Side-chain swaps in a minibinder against pdtaR

The binder covered a long helical surface of the putative transcriptional regulatory protein pdtaR from Clostridia, along with a neighboring patch of loop and strand. This surface mixed aromatic and aliphatic side chains with charged ones. All structures and outcomes here were computed, so every statement about binding is a prediction from a modeled interface.

Target sequence: MNQIMIIAGKETEKENLVGLLDCYSDSQILYASNSKQAKEIIASASPALIIINAPLPSESAQDLAIFMTQRTDAAVVVLLPESYRNIKEYSGEDYGILTLYKPFKRSEFDRTVKFAMAFESRIAKIQEKNKKLQKQLSEVRTVHRAKCLLIQHLQMTESQAHRYIEKHAMDCRKSKLEVANSILQTYHET

Starting binder, 90 residues: NLLKEMKALLAEFQFLIKQLEEALKGLDPDSEDGKMISSMLKRLRRKLKKQEEQFEQYSEELQEEQQQTLQRLKRRRKRKSGNGGDEFDA

Computed backbone of the complex, before any changes:
Amino acid sequence: MNQIMIIAGKETEKENLVGLLDCYSDSQILYASNSKQAKEIIASASPALIIINAPLPSESAQDLAIFMTQRTDAAVVVLLPESYRNIKEYSGEDYGILTLYKPFKRSEFDRTVKFAMAFESRIAKIQEKNKKLQKQLSEVRTVHRAKCLLIQHLQMTESQAHRYIEKHAMDCRKSKLEVANSILQTYHET
Amino acid sequence: NLLKEMKALLAEFQFLIKQLEEALKGLDPDSEDGKMISSMLKRLRRKLKKQEEQFEQYSEELQEEQQQTLQRLKRRRKRKSGNGGDEFDA
């Protein structure tokens, strides 16, 4: 189930945007009224799409959008007042931000959101594979470091250290990673 | 083997970028569709660069760990050979 975060300063603006997202009824809507709330939400949630309704009270919507492109994997759409159209700093293209200028037709909003979501599944799959692979590489490195400590401190060969970790994991019904971490803690390496 | 899998992920990002580049060739870059594709290309290129940097960092850290292990083994060998040298006949 995809999560969509709406960032808007007023509840009425949030309700209007929720109404525009009626074709995404299977998606969970997350709401923030300011940048602090938005940053708290992304600490524990991973929205596929973030929609920022500019202007935000006493805050730069553009700075928040840039922050979100750098700290999340979400597609970011900013709804900007028409007066910002000719201000180059607010275009967002250099940061991969999608921009829609107010007032806009329902069809323009729908097309922008559909485009933002079209690649989300493919990008998310690649990044899920990347996270899994990063975890596997980290585990391999941890086991390798533990083997090196066994070679150094217990005068083992690499083969002996390998078998020691396997046997200890089996005997204690723990993963090789758990055994490796215990070895690292014993010899004060982290 | 796992380093090869990381390179394969880089190729997946490169493939997505190639697809968007091909789509852009058929569009006016100043059109709304052209602007949207251009924005997504910049997003993906940034992600590819980040992934490339993570790969390089991991490769460097692995090389450093191998050098530290080699130095520890050299210190152990040097300690053992020191005792044998006292009995060498001139």

The binder met the target with two helices. Each mutant was made from, and compared with, the baseline, meaning the best design up to that point. Swaps always refer to binder residues.

1. E61→Y replaced a second-helix glutamate that lay against the target's R141 and formed a salt bridge with it. The calculation showed no real preference, so the baseline stayed. Tyrosine only grazed R141, and the binder's E65 also lost its bridge to that arginine, suggesting that these charge pairs were dispensable.

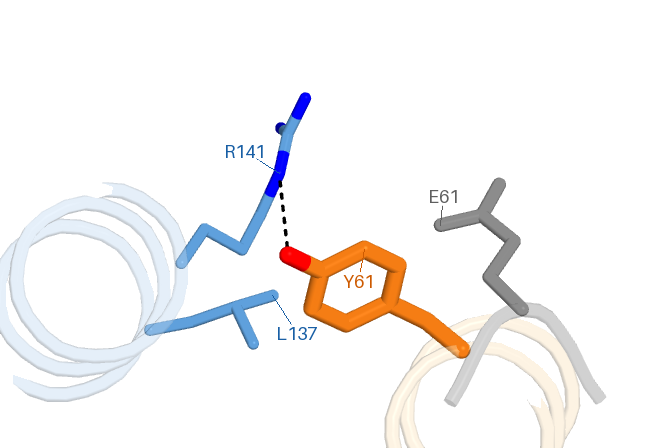
E61→Y near target L137 and R141, with the old side chain gray, the new one orange and target residues blue. These views use one predicted model apiece and draw its polar contacts as dashes; a bond that most other predictions lack is treated as absent in the text.

2. S39→A removed a hydroxyl from a second-helix residue that touched the target's G96 and hydrogen-bonded to the backbone of I97. The swap was predicted to be harmless but brought no gain and was not kept. Alanine retained the G96 contact without the hydrogen bond, so a methyl group apparently sufficed.

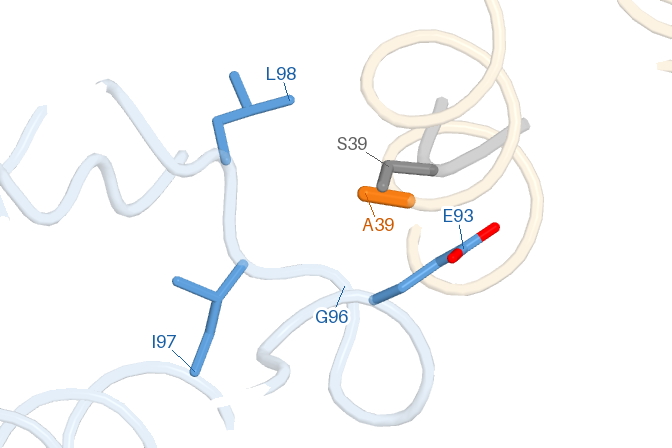
S39→A beside target E93, G96, I97 and L98.

3. S39→G took away the whole side chain of the same serine, which had met target G96 and I97. This mutant was disfavored by the calculation and dropped. It could not be placed reliably on the target, leaving no contacts to interpret. Since alanine was tolerated, the cause may have been the missing side-chain carbon or glycine's tendency to loosen a helix.

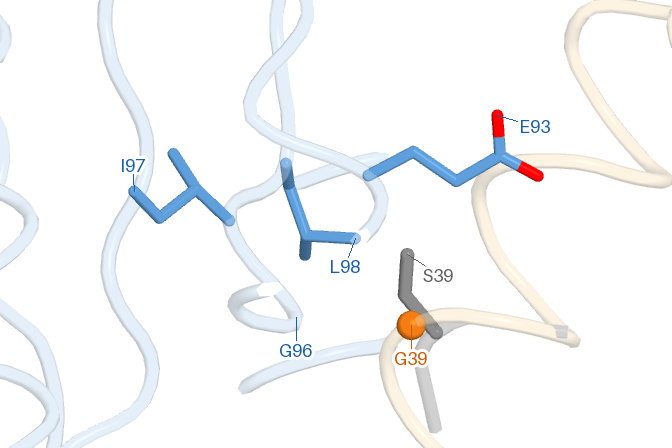
S39→G with target E93, G96, I97 and L98.

4. E65→M changed a second-helix glutamate that paired with the target's R141 and rested against R145. The mutant was predicted to bind more tightly and became the baseline. Methionine lay across target V140, R141 and H144, while the binder's Q68 gained a hydrogen bond to H144 and a few contacts elsewhere faded. A flexible nonpolar chain probably covered this patch better than an exposed charge pair had.

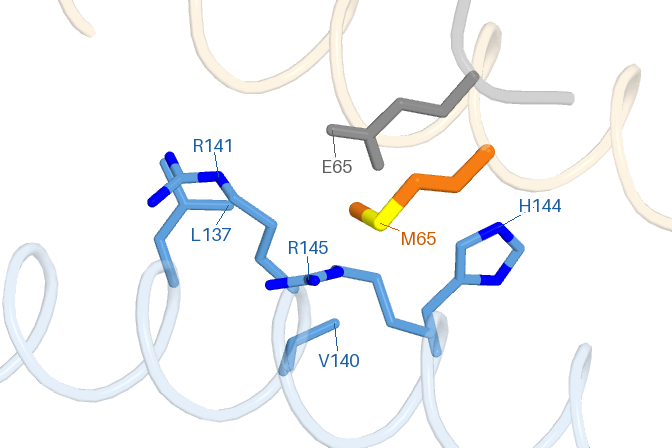
E65→M among target L137, V140, R141, H144 and R145.

5. R72→D reversed a charge far along the second helix, where arginine touched the target's C148 and hydrogen-bonded to Q152. Predicted binding hardly moved, and the swap was set aside. Aspartate just brushed target C148 and I151, and the bond from binder Q68 to target H144 disappeared. This edge of the interface seemed to contribute little.

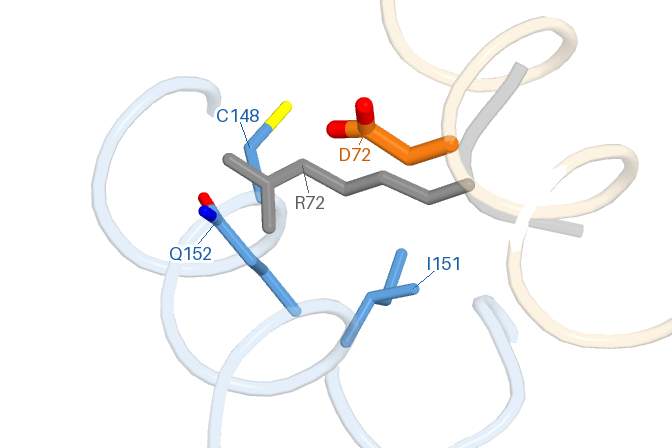
R72→D near target C148, I151 and Q152.

6. L2→W/M40→L/T69→Y altered three separate sites. In the first helix, L2 had touched target Q136 and L137; in the second, M40 had met target F115 and A116, and T69 had met E158. Together the swaps were predicted to destabilize the complex severely, and none was kept. Tryptophan made only glancing contact with target L133, Q136 and L137. Leucine reached L98, F115 and F119, while tyrosine hydrogen-bonded to H144 and touched K147, I151 and E158. The binder's L16 also lost target F119. A poorly seated tryptophan was one possible cause, but no swap was tested alone.

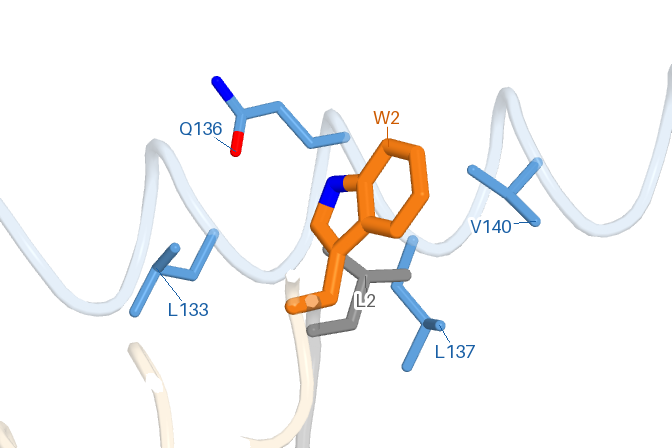
L2→W beside target L133, Q136, L137 and V140.

7. K42→F put an aromatic ring in place of a second-helix lysine that formed a salt bridge with the target's D94. The calculation rated it about level with the baseline, which stood. The ring spread over target D94, Y95 and G96, perhaps making up in surface contact for the lost charge pair.

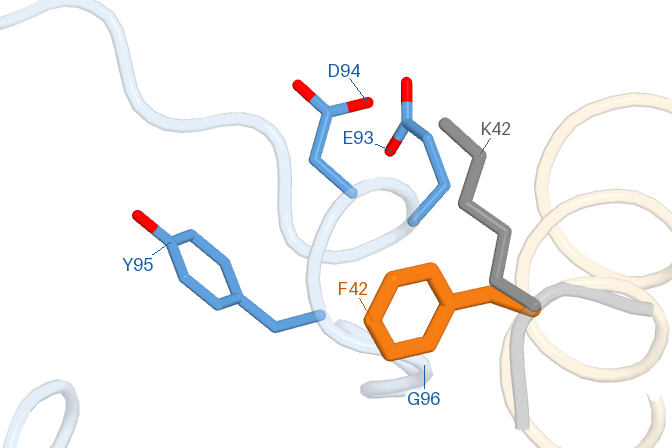
K42→F against target E93, D94, Y95 and G96.

8. K42→R offered a different positive group for the same lysine's bridge to target D94. It was predicted to be neither helpful nor harmful, and lysine stayed. Arginine preserved the bridge and also touched target E93, while the binder's K35 came close to the like-charged target R85. With lysine, arginine and phenylalanine all comparable, position 42 looked permissive.

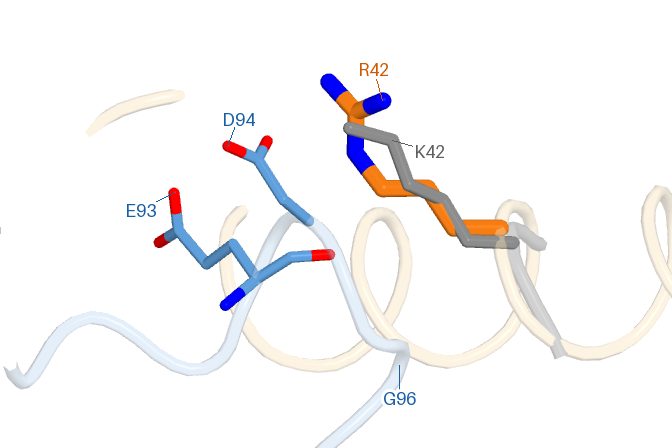
K42→R with target E93, D94 and G96.

9. E5→D shortened a first-helix glutamate that leaned on the target's L133. No meaningful change in binding was predicted, and the baseline held. Aspartate scarcely reached target L133 and Q136. The binder's L9 lost L133 as its L2 gained it, so small rearrangements may have evened out.

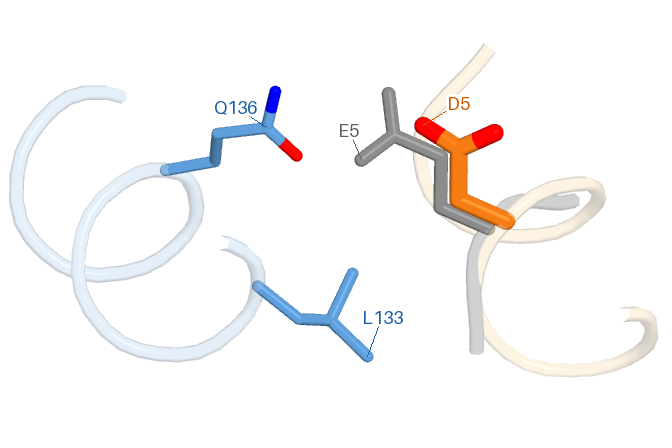
E5→D near target L133 and Q136.

10. R72→G deleted the side chain that had touched target C148 and bonded to Q152. The calculation was indifferent, and the swap was not adopted. Glycine made no lasting target contact, and the binder's R76 shifted from target Q155 to T157. Like the aspartate result, this suggested that the arginine mattered little.

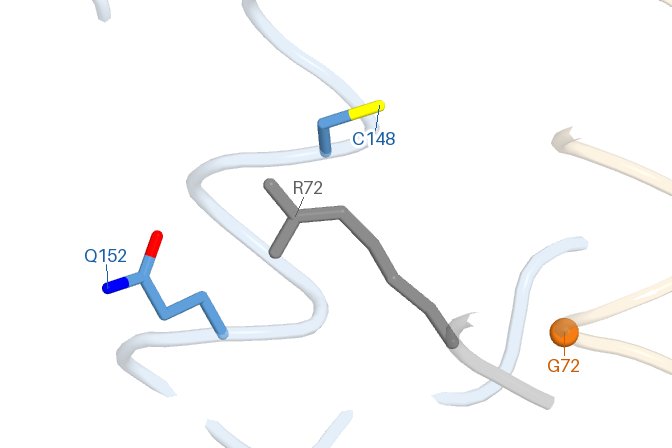
R72→G with target C148 and Q152.

11. L20→Y enlarged a first-helix leucine that sat against the target's F119. The swap was predicted to boost binding, and this mutant took over as the baseline. Tyrosine reached both F115 and F119, and the binder's M40 gained contact with target G96 and L98. Binder L16 lost F119, while R43 changed backbone partners and gave up a salt bridge to target E120. The likely benefit was fuller coverage of the two exposed phenylalanines by an aromatic ring.

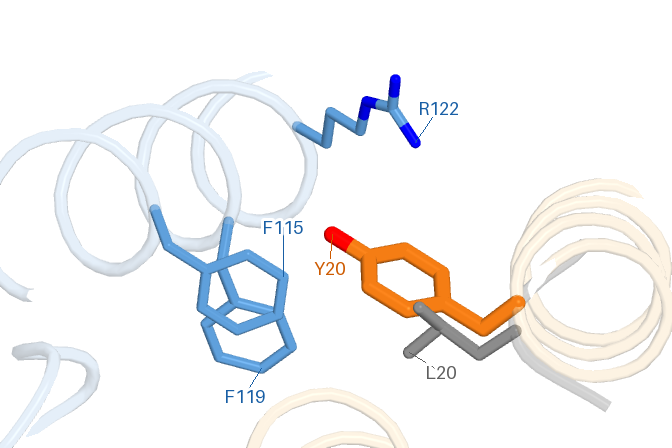
L20→Y beside target F115, F119 and R122.

12. E32→K/R46→K/Q51→M changed three second-helix residues. E32 had only skimmed the target's R111, R46 had touched Y95 and bonded to the backbone of D94, and Q51 had hydrogen-bonded to N130. The combination was favored by the calculation, and all three swaps entered the baseline. K32 formed a salt bridge with target E108, K46 made just faint contact with D94 and Y95, and M51 rested on N130. The binder's L16 also gained target I126. The new charge pair or the added nonpolar contact could have helped, but their effects were never separated.

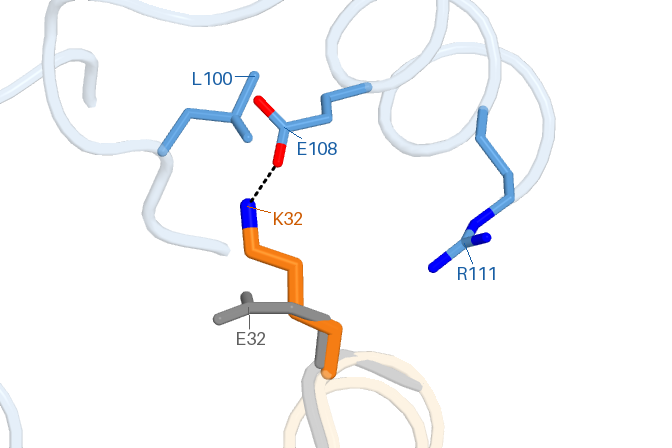
E32→K near target L100, E108 and R111.

13. Y20→W/D33→S/E61→R replaced the tyrosine on target F115 and F119, along with two acids that formed salt bridges, D33 with target R111 and E61 with target R141. The mutant was predicted to bind far more weakly and was discarded. Tryptophan still touched both phenylalanines, serine had no stable partner, and the new arginine lay against R141. Losing E61's bridge had been tolerated in the first mutant, so charge repulsion, loss of the R111 bridge or the larger ring were likelier explanations, though none was isolated.

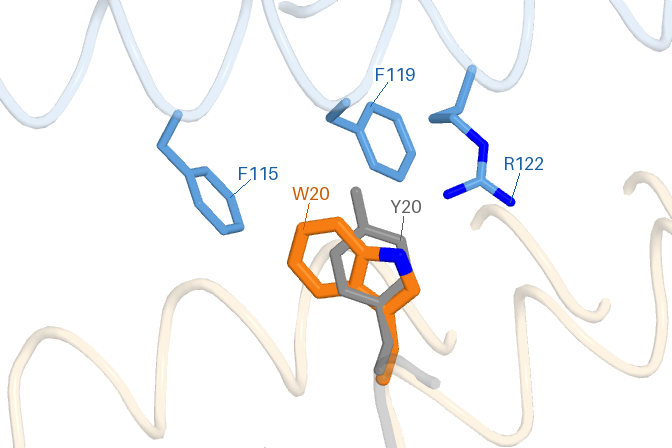
Y20→W with target F115, F119 and R122.

14. F55→V shrank a second-helix phenylalanine that lay on the target's N130 and L133. It was predicted to diminish binding, so phenylalanine remained. Valine made no consistent contact, and binder E12, Y20 and M51 lost their hold on target I126, F115 and N130, respectively. Hydrogen bonds gained by binder K46 and Q54 did not appear to compensate. The ring probably both filled space and helped seat the two helices.

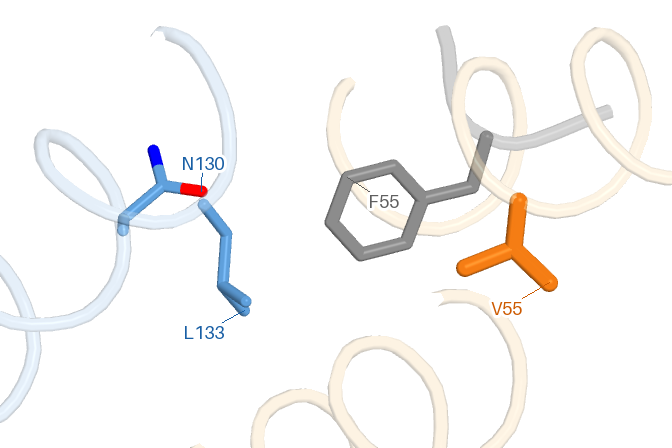
F55→V beside target N130 and L133.

15. Q19→E added a negative charge to a first-helix residue that hydrogen-bonded to the target's R122. Predicted binding was essentially unchanged, and glutamine was retained. The hydrogen bond became a salt bridge, whose extra attraction may have been offset by the cost of pulling water away from the charges.

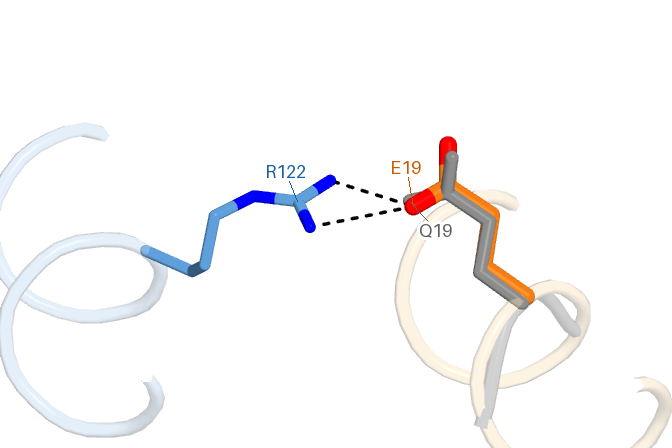
Q19→E facing target R122.

The best design overall was the twelfth mutant, carrying L20→Y/E32→K/R46→K/Q51→M/E65→M. It was predicted to bind much more tightly than the starting binder, and its interface was modeled with confidence.

Final binder: NLLKEMKALLAEFQFLIKQYEEALKGLDPDSKDGKMISSMLKRLRKKLKKMEEQFEQYSEELQEMQQQTLQRLKRRRKRKSGNGGDEFDA

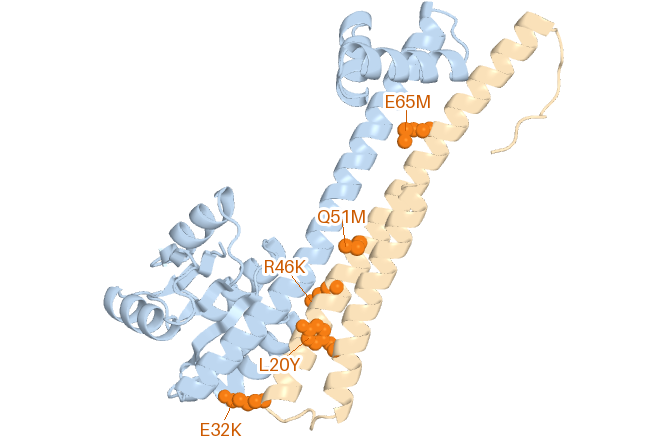
The final complex, with the target pale blue, the binder pale orange and side chains that differ from the start as orange spheres.

The predictions favored nonpolar coverage along the target's helical face. The best-supported choices were tyrosine at binder position 20 over target F115 and F119, a large ring at 55 against N130 and L133, and methionine at 65 against R141 and H144. In the model, binder M36, I37, M40 and L44 surrounded the target's phenylalanine patch, while L2, M6, L9, F13, L16, Y58 and L62 lined the stretch from target R122 to V140. Most of those were never varied.

Around this core, the favored design matched the target's charges, placing K32 by target E108, D33 by R111 and E61 by R141, although no such pair was shown to be essential on its own. Binder position 39 did equally well in the calculation with serine or alanine, and positions 5, 19, 42 and 72 tolerated the swaps tried. The predictions argued against glycine at 39, a small side chain at 55 and both sharply disfavored triple swaps, within which a bulky tryptophan at 2 and a positive charge facing target R141 remained unproven suspects.